# Shaping a minibinder against a Chloroflexota diphosphokinase

The target is 2-amino-4-hydroxy-6-hydroxymethyldihydropteridine diphosphokinase, a folate-pathway enzyme, from Chloroflexota. The site comprises a strand and its flanking loops, the start of a neighbouring helix, and the N-terminal segment.

Target sequence: MDQSVEITLALGTNIGNKLQNLLSCLECINEQIGPIHKMSSIYQTEPWGNPNQDQFYNMVISGGTHLSPLALLRSLKNIETDLGRVTTEERYQPRIIDIDIIYYGNASINLSEPDLTIPHPFLQDREFVLIPLKEIQPLKLHPLLKYLPSELLNLLGEHPQTDIIMSSSGLINLQNS

Starting 64-residue minibinder: MKEKYFELTRDKALALIEILLMKYPQTVEFVNIQEQENEKGEDEILVHFLLKDGSEILYRIIIR

Backbone model:
């Protein structure tokens, strides 16, 4: 019997070689978390009226895992740390990649130590999560709110324009080259 | 609804939760895990399973 659970992860990066950061993250997830089933396109959201801010590349993926929610959290934090490391002498180390757990099956989890909230507590407020989520899981109901991604986007209302930087098919071609 | 009661350290409570989540992944329609404080001021974690056959299981874990 397959005991794999379907998870949904949001990835974001705004520092360095953003495309390479995402590709490296996808490799780590495939190796350490489980098989990736779907990848959204990579999106870029305009900064809120400040064109001089670094723009984020964002994407959402789904995949399977045999990890428990707590083991998943630990493994994702390790990936963030490993990908975000700079030379050992830096006093503060900005995170190169952010990995958020959006869904873990239909689970609802709220733990304070370690800090773990699933579904992600702010996903319904983030067009840069909802837009790519709609692309790959248009029929996935939020376990608590009972809305589809399109319905959550409608409730969010107006949002900044979001441009596709690279389609999911383009990502697959890069990984195969 | 089946209810089960435990008094555990946080580390043992988290270990139990991991076991329970792996025990029921294929038969669960919904799982809710909620950390809260009870009426006596004790920290507790409630793990509530709704299984696909409609039955429910509640684990109440007092953190000591």

All structures and binding outcomes here are computed predictions, not assay measurements. Each round makes one or more swaps in the baseline, the best design so far.

## The binder's helix and pairing strand

Does the L14F/I45H variant gain or lose affinity compared with the baseline? It is predicted to lose a great deal. Binder Leu14, on the helix, rests against target Leu70, while binder Ile45, on the third strand, meets target Leu111. The variant cannot be placed reliably, so any crowding by the rings or penalty for histidine's polarity is conjecture.

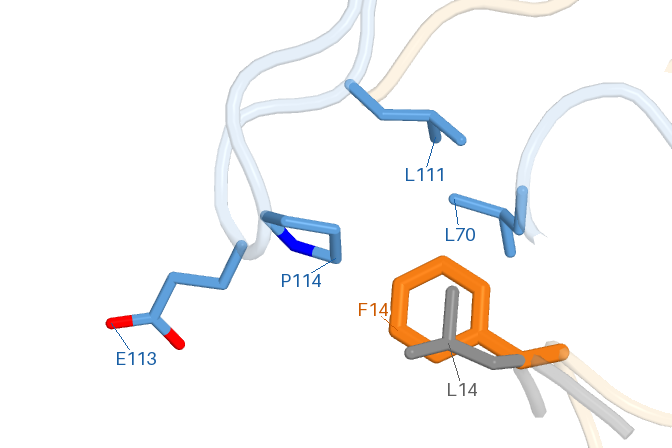
L14F, with the old side chain in gray, the new in orange, and target Leu70, Leu111, Glu113 and Pro114 in blue. Only one of the repeated predictions is pictured each time, with dashes for its possible hydrogen bonds; the text goes by what most predictions agree on, which may be fewer bonds.

Does the Q34I variant hold the target more tightly? Seemingly not; its predicted grip loosens. Gln34 sits on the binder's second strand, which pairs with the target's strand, and lies against target Asn110. Isoleucine only grazes that residue, and new contacts elsewhere do not compensate. A long polar side chain may suit this neighbour better.

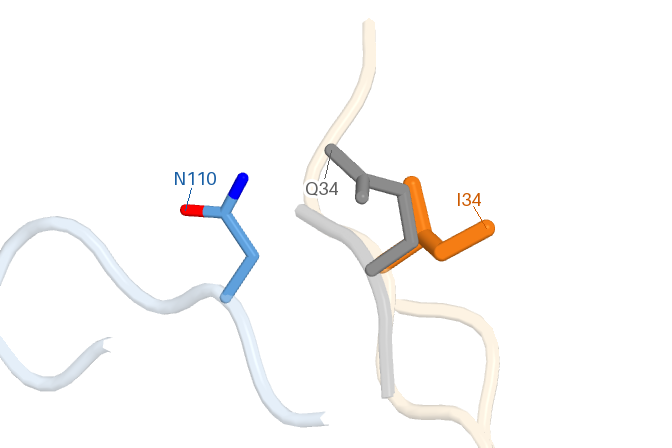
Q34I beside target Asn110.

Does E18D/P25R reduce the binder's affinity? No, it raises the predicted affinity, and both swaps enter the baseline. On the binder's helix, Asp18 gives up glutamate's salt bridge to target Arg74 but gains a hydrogen bond to target Ser68. In the following loop, Arg25 keeps proline's contact with target Gln3 and adds a hydrogen bond to its backbone. Either new bond could underlie the gain.

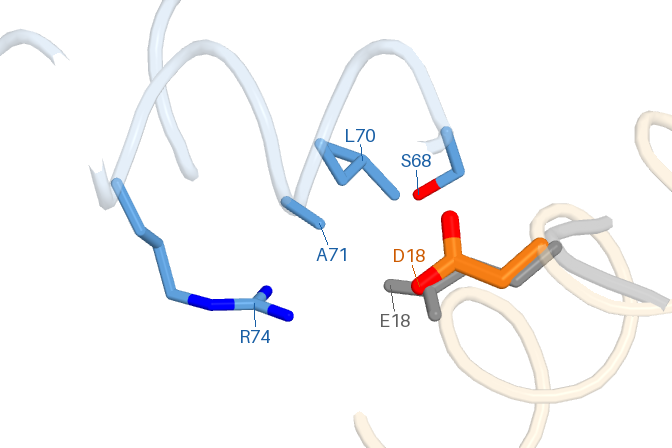
E18D with target Ser68, Leu70, Ala71 and Arg74.

Is L14I/L21P/E29L tolerated without loss of affinity? No, much of the predicted affinity is lost. In the baseline, binder Leu14 and Leu21 touch target Leu70 and Pro69, respectively, while second-strand Glu29 skims target Asn106. No trustworthy complex emerges for the variant. Proline may disrupt the binder's helix, although its effect is not isolated.

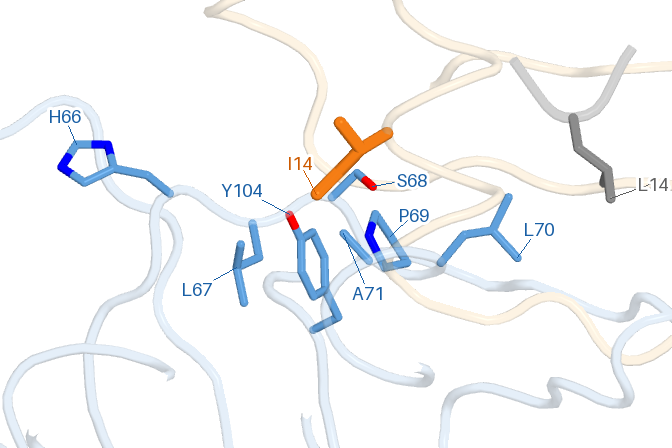
L14I, laid onto the baseline's pose, near target Ser68, Pro69 and Leu70.

Does D18N/M22L/Q34H improve binding? No, it is a large predicted regression. Binder Asn18 keeps aspartate's contacts with target Ser68, while Leu22, also helical, loses methionine's faint touch on target His66. Binder His34 scarcely reaches target Asn110, and binder Glu35 loses its backbone bond to that residue. Frayed strand pairing is one plausible cause.

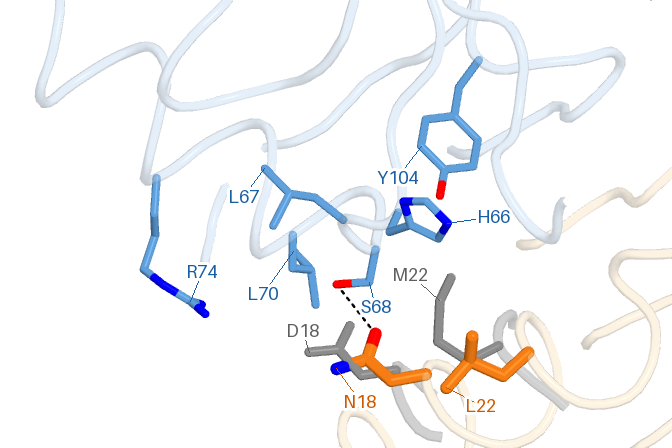
D18N/M22L near target His66, Leu67, Ser68 and Leu70.

What does Q26R/E29M/I33T do to the strength of the complex? It weakens it greatly in the model. Binder Arg26, in the loop, trades faint contacts with target Asp2 and Gln3 for contact with target Met1, and binder position 29 stays peripheral.

On the pairing strand, Thr33 still touches target Ile109 but loses isoleucine's contact with target Leu111. Backbone pairing with target Asn110 also suffers, as does packing by binder Phe30 and Gln34. This suggests that a small polar residue anchors the strand poorly, though the other swaps may contribute.

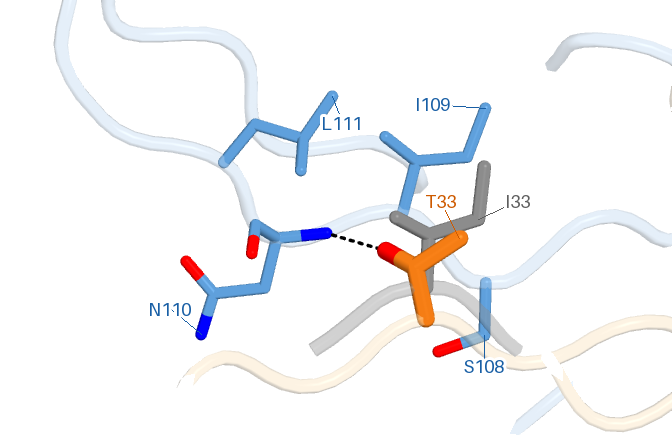
I33T opposite target Ser108, Ile109, Asn110 and Leu111.

## Hydrophobic contacts and their rim

Does the L21K/F30V/I45V variant gain or lose affinity? It is predicted to lose heavily. In the baseline, binder Leu21 meets target Pro69, binder Phe30 lies against target Asn106 and Ser108, and binder Ile45 meets target Leu111. The variant has no dependable binding geometry. Adding charge at one hydrophobic contact while shrinking other side chains may remove too much packing.

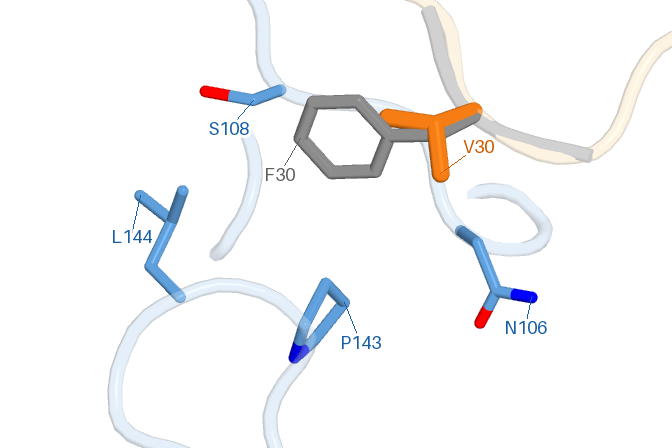
F30V, laid onto the baseline's pose, with target Asn106, Ser108, Pro143 and Leu144.

Does the L21V variant hold the target more tightly? Seemingly yes; its predicted grip improves, and Val21 joins the baseline. Like leucine, valine sits against target Pro69. Elsewhere, binder Arg10 gains a hydrogen bond to the backbone of target Ser112, while binder Gln34 slips off target Asn110, so that contact appears dispensable here. The smaller side chain may let the helix settle more favorably.

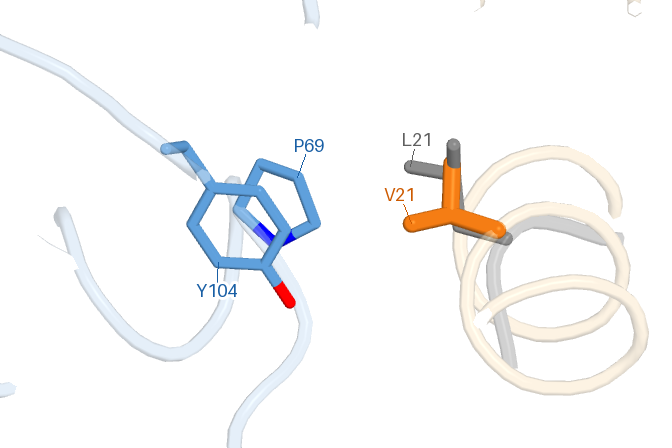
L21V beside target Pro69 and Tyr104.

Does E29S reduce the binder's affinity? No, predicted affinity stays about the same, and the baseline keeps Glu29. Both residues bond to target Asn106 through their own backbone, which probably explains why the side chain matters little.

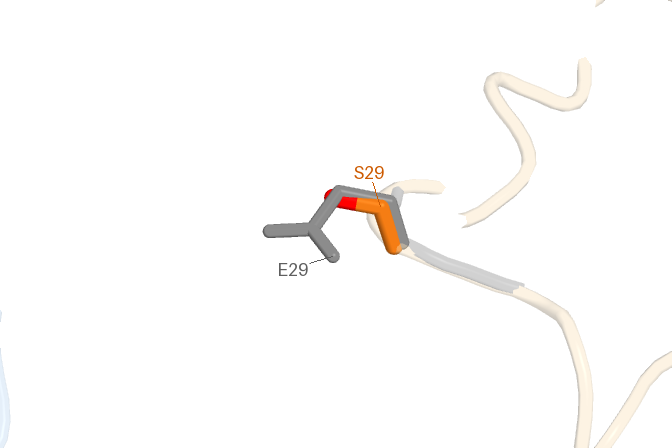
E29S, with no target residue near enough to be drawn.

## Contacts around the target's Ser112 loop

Is R10Y/L14M/I45V tolerated without loss of affinity? No, predicted affinity falls. On the binder's helix, Tyr10 touches target Glu113 and bonds to its backbone, but cannot replace arginine's salt bridge. Binder Met14 keeps contact with target Leu70 and also reaches target Leu111, from which the shorter binder Val45 nearly withdraws. Lost charge pairing or altered packing could be responsible.

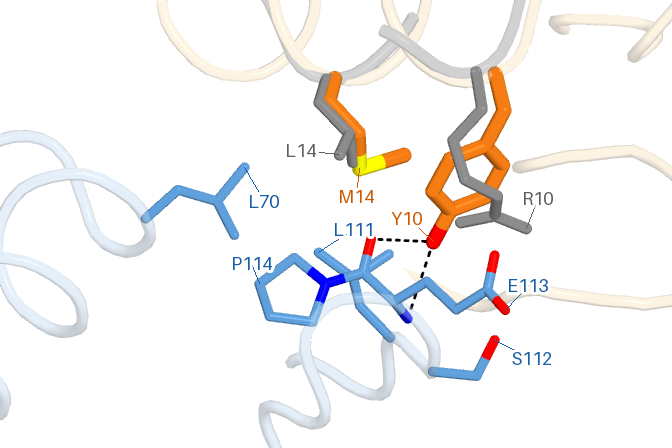
R10Y/L14M with target Leu70, Leu111, Ser112, Glu113 and Pro114.

Does R10K/Q26S/E29S improve binding? No; predicted binding is neither better nor worse, so the baseline stands. Binder Lys10 keeps the bond to the backbone of target Ser112 but loses the salt bridge to target Glu113. Binder Ser26 and Ser29 lose their predecessors' hydrogen bonds and merely brush target Gln3 and Asn106. These polar contacts seem expendable in this combination.

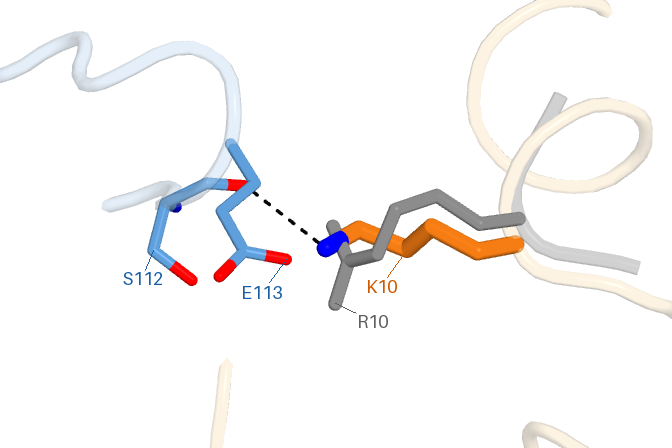
R10K beside target Ser112 and Glu113.

What does D18E/Q26Y/E35D do to the strength of the complex? It is predicted to weaken it sharply. Yet binder Glu18 still bonds to target Ser68, binder Tyr26 still engages target Gln3, and Asp35, on the pairing strand, keeps glutamate's contacts with target Asn110, Leu111 and Ser112. The contacts do not explain this loss.

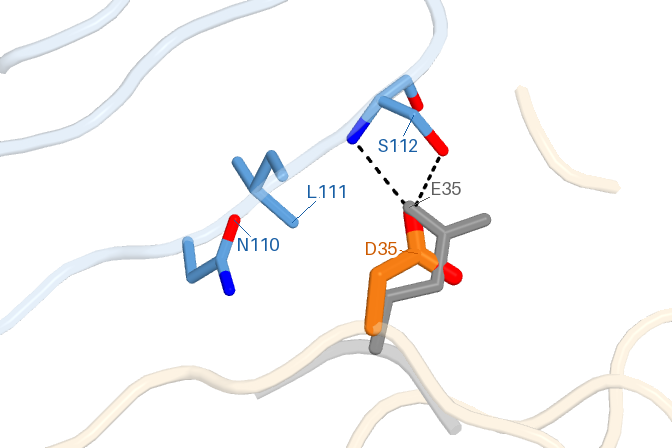
E35D with target Asn110, Leu111 and Ser112.

## The centre and margins of the binding face

Does the I17V/I19K/F30L variant gain or lose affinity? It gains predicted affinity, and all three swaps are carried forward. Binder helix positions 17 and 19 make no lasting target contact before or after, and Leu30, like the baseline's phenylalanine, only skims target Asn106. However, binder Asp18 gains a bond to the backbone of target Leu70, and binder Gln34 returns to target Asn110. The benefit may be indirect, and no single swap can claim it.

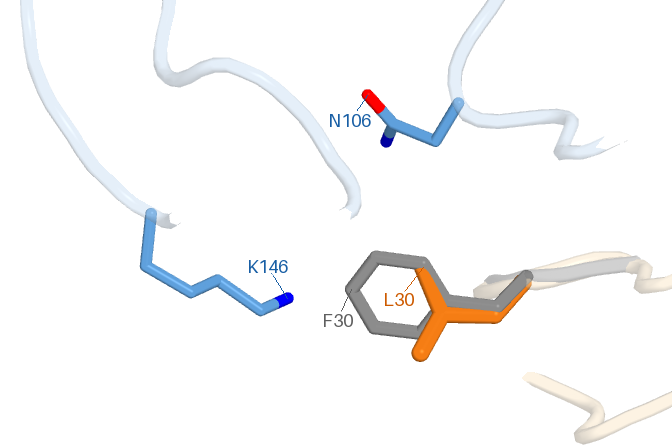
F30L near target Asn106 and Lys146.

Does the V21W/V31N/E35T variant hold the target more tightly? Seemingly not; its modelled grip loosens greatly. Binder Trp21 reaches beyond target Pro69 to Ser68 and Tyr104, but binder Asp18 and Met22 lose contacts nearby, as though the bulky ring displaces the helix. Binder Asn31 still bonds to target Ser108, though without valine's backbone-to-backbone pairing. Binder Thr35 keeps the bond to the backbone of target Ser112 but loses the one to its side chain. Any of these changes could contribute.

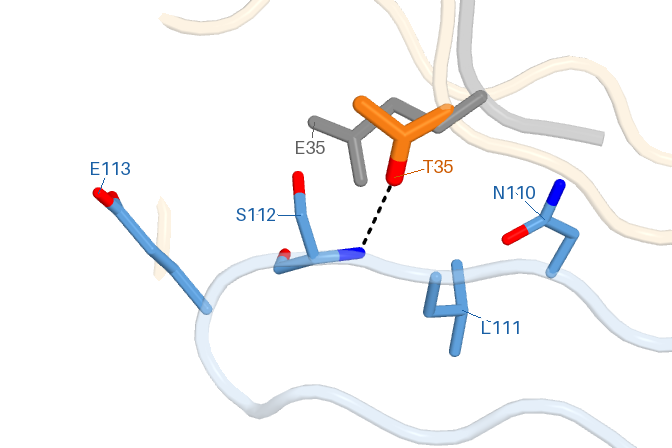
E35T with target Asn110, Leu111, Ser112 and Glu113.

Does F6Y reduce the binder's affinity? No, it leaves computed affinity about as it is, and Phe6 stays. Neither ring, on the binder's first strand, makes sustained contact with the target, so the added hydroxyl presumably has little to offer.

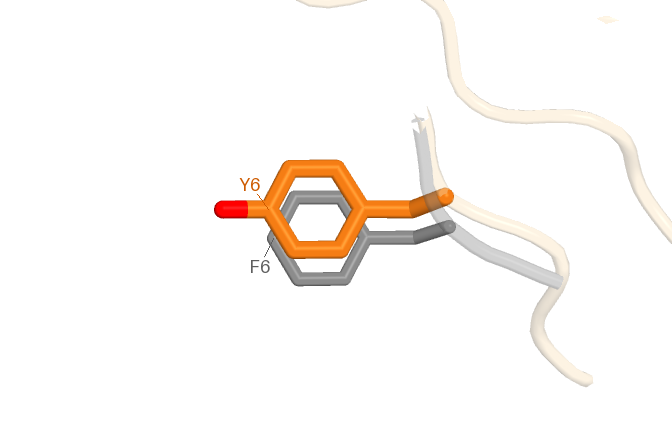
F6Y, with no target residue close enough to show.

Is R10K/M22Y tolerated without loss of affinity? No, predicted affinity drops steeply. Binder Lys10 again lacks the salt bridge to target Glu113. Binder Tyr22 loses methionine's packing against target Leu67 and Ser68, and binder Arg25 loses its bond to the backbone of target Gln3 and its contact with target Val5. Because R10K is tolerated in an earlier combination, suspicion falls on M22Y, although the baseline differs.

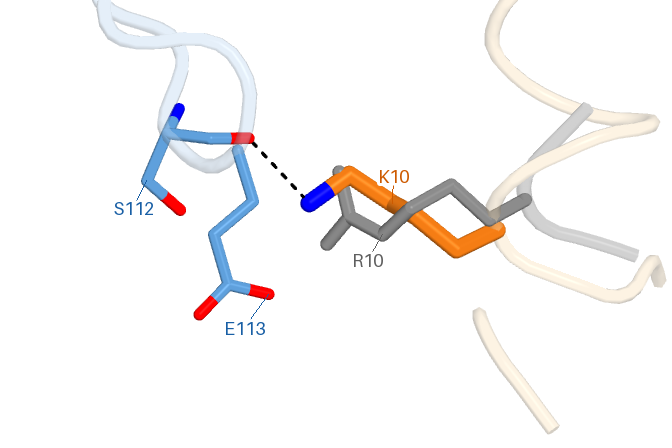
R10K near target Ser112 and Glu113.

## What this target wants

The best design carries I17V/E18D/I19K/L21V/P25R/F30L. It has a confidently modelled interface and is predicted to bind far better than the starting design.

Its sequence: MKEKYFELTRDKALALVDKLVMKYRQTVELVNIQEQENEKGEDEILVHFLLKDGSEILYRIIIR

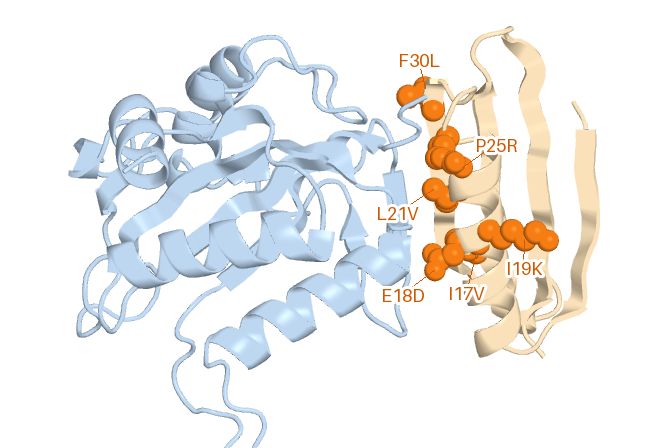
The whole final complex, with the target in pale blue, the binder in pale orange, and side chains that differ from the start as orange spheres.

The predictions favor a binder strand whose Val31, Ile33 and Glu35 pair with the backbone of target Ser108 and Asn110. Hydrophobic Ile33 covers target Ile109 and Leu111, and the long, polar Glu35 bonds to target Ser112. Between them, glutamine is preferred to isoleucine at position 34. Aliphatic binder Leu14 and Ile45 cover target Leu70 and Leu111.

On the binder's helix, the clearest preference is for compact, hydrophobic Val21 against target Pro69. Combined swaps also support short, acidic Asp18 at target Ser68, flexible Met22 at target Leu67, and the loop's Arg25 at target Gln3. Binder position 10 fares best with a positive residue, while positions 6 and 29 show some latitude.

The predictions argue against disturbing the strand pairing, shortening binder Glu35 or Ile45, replacing binder Leu14 or Met22, or putting proline, lysine or tryptophan at binder position 21. Each of these cautions rests on rounds with several swaps, so the individual effects remain inferences.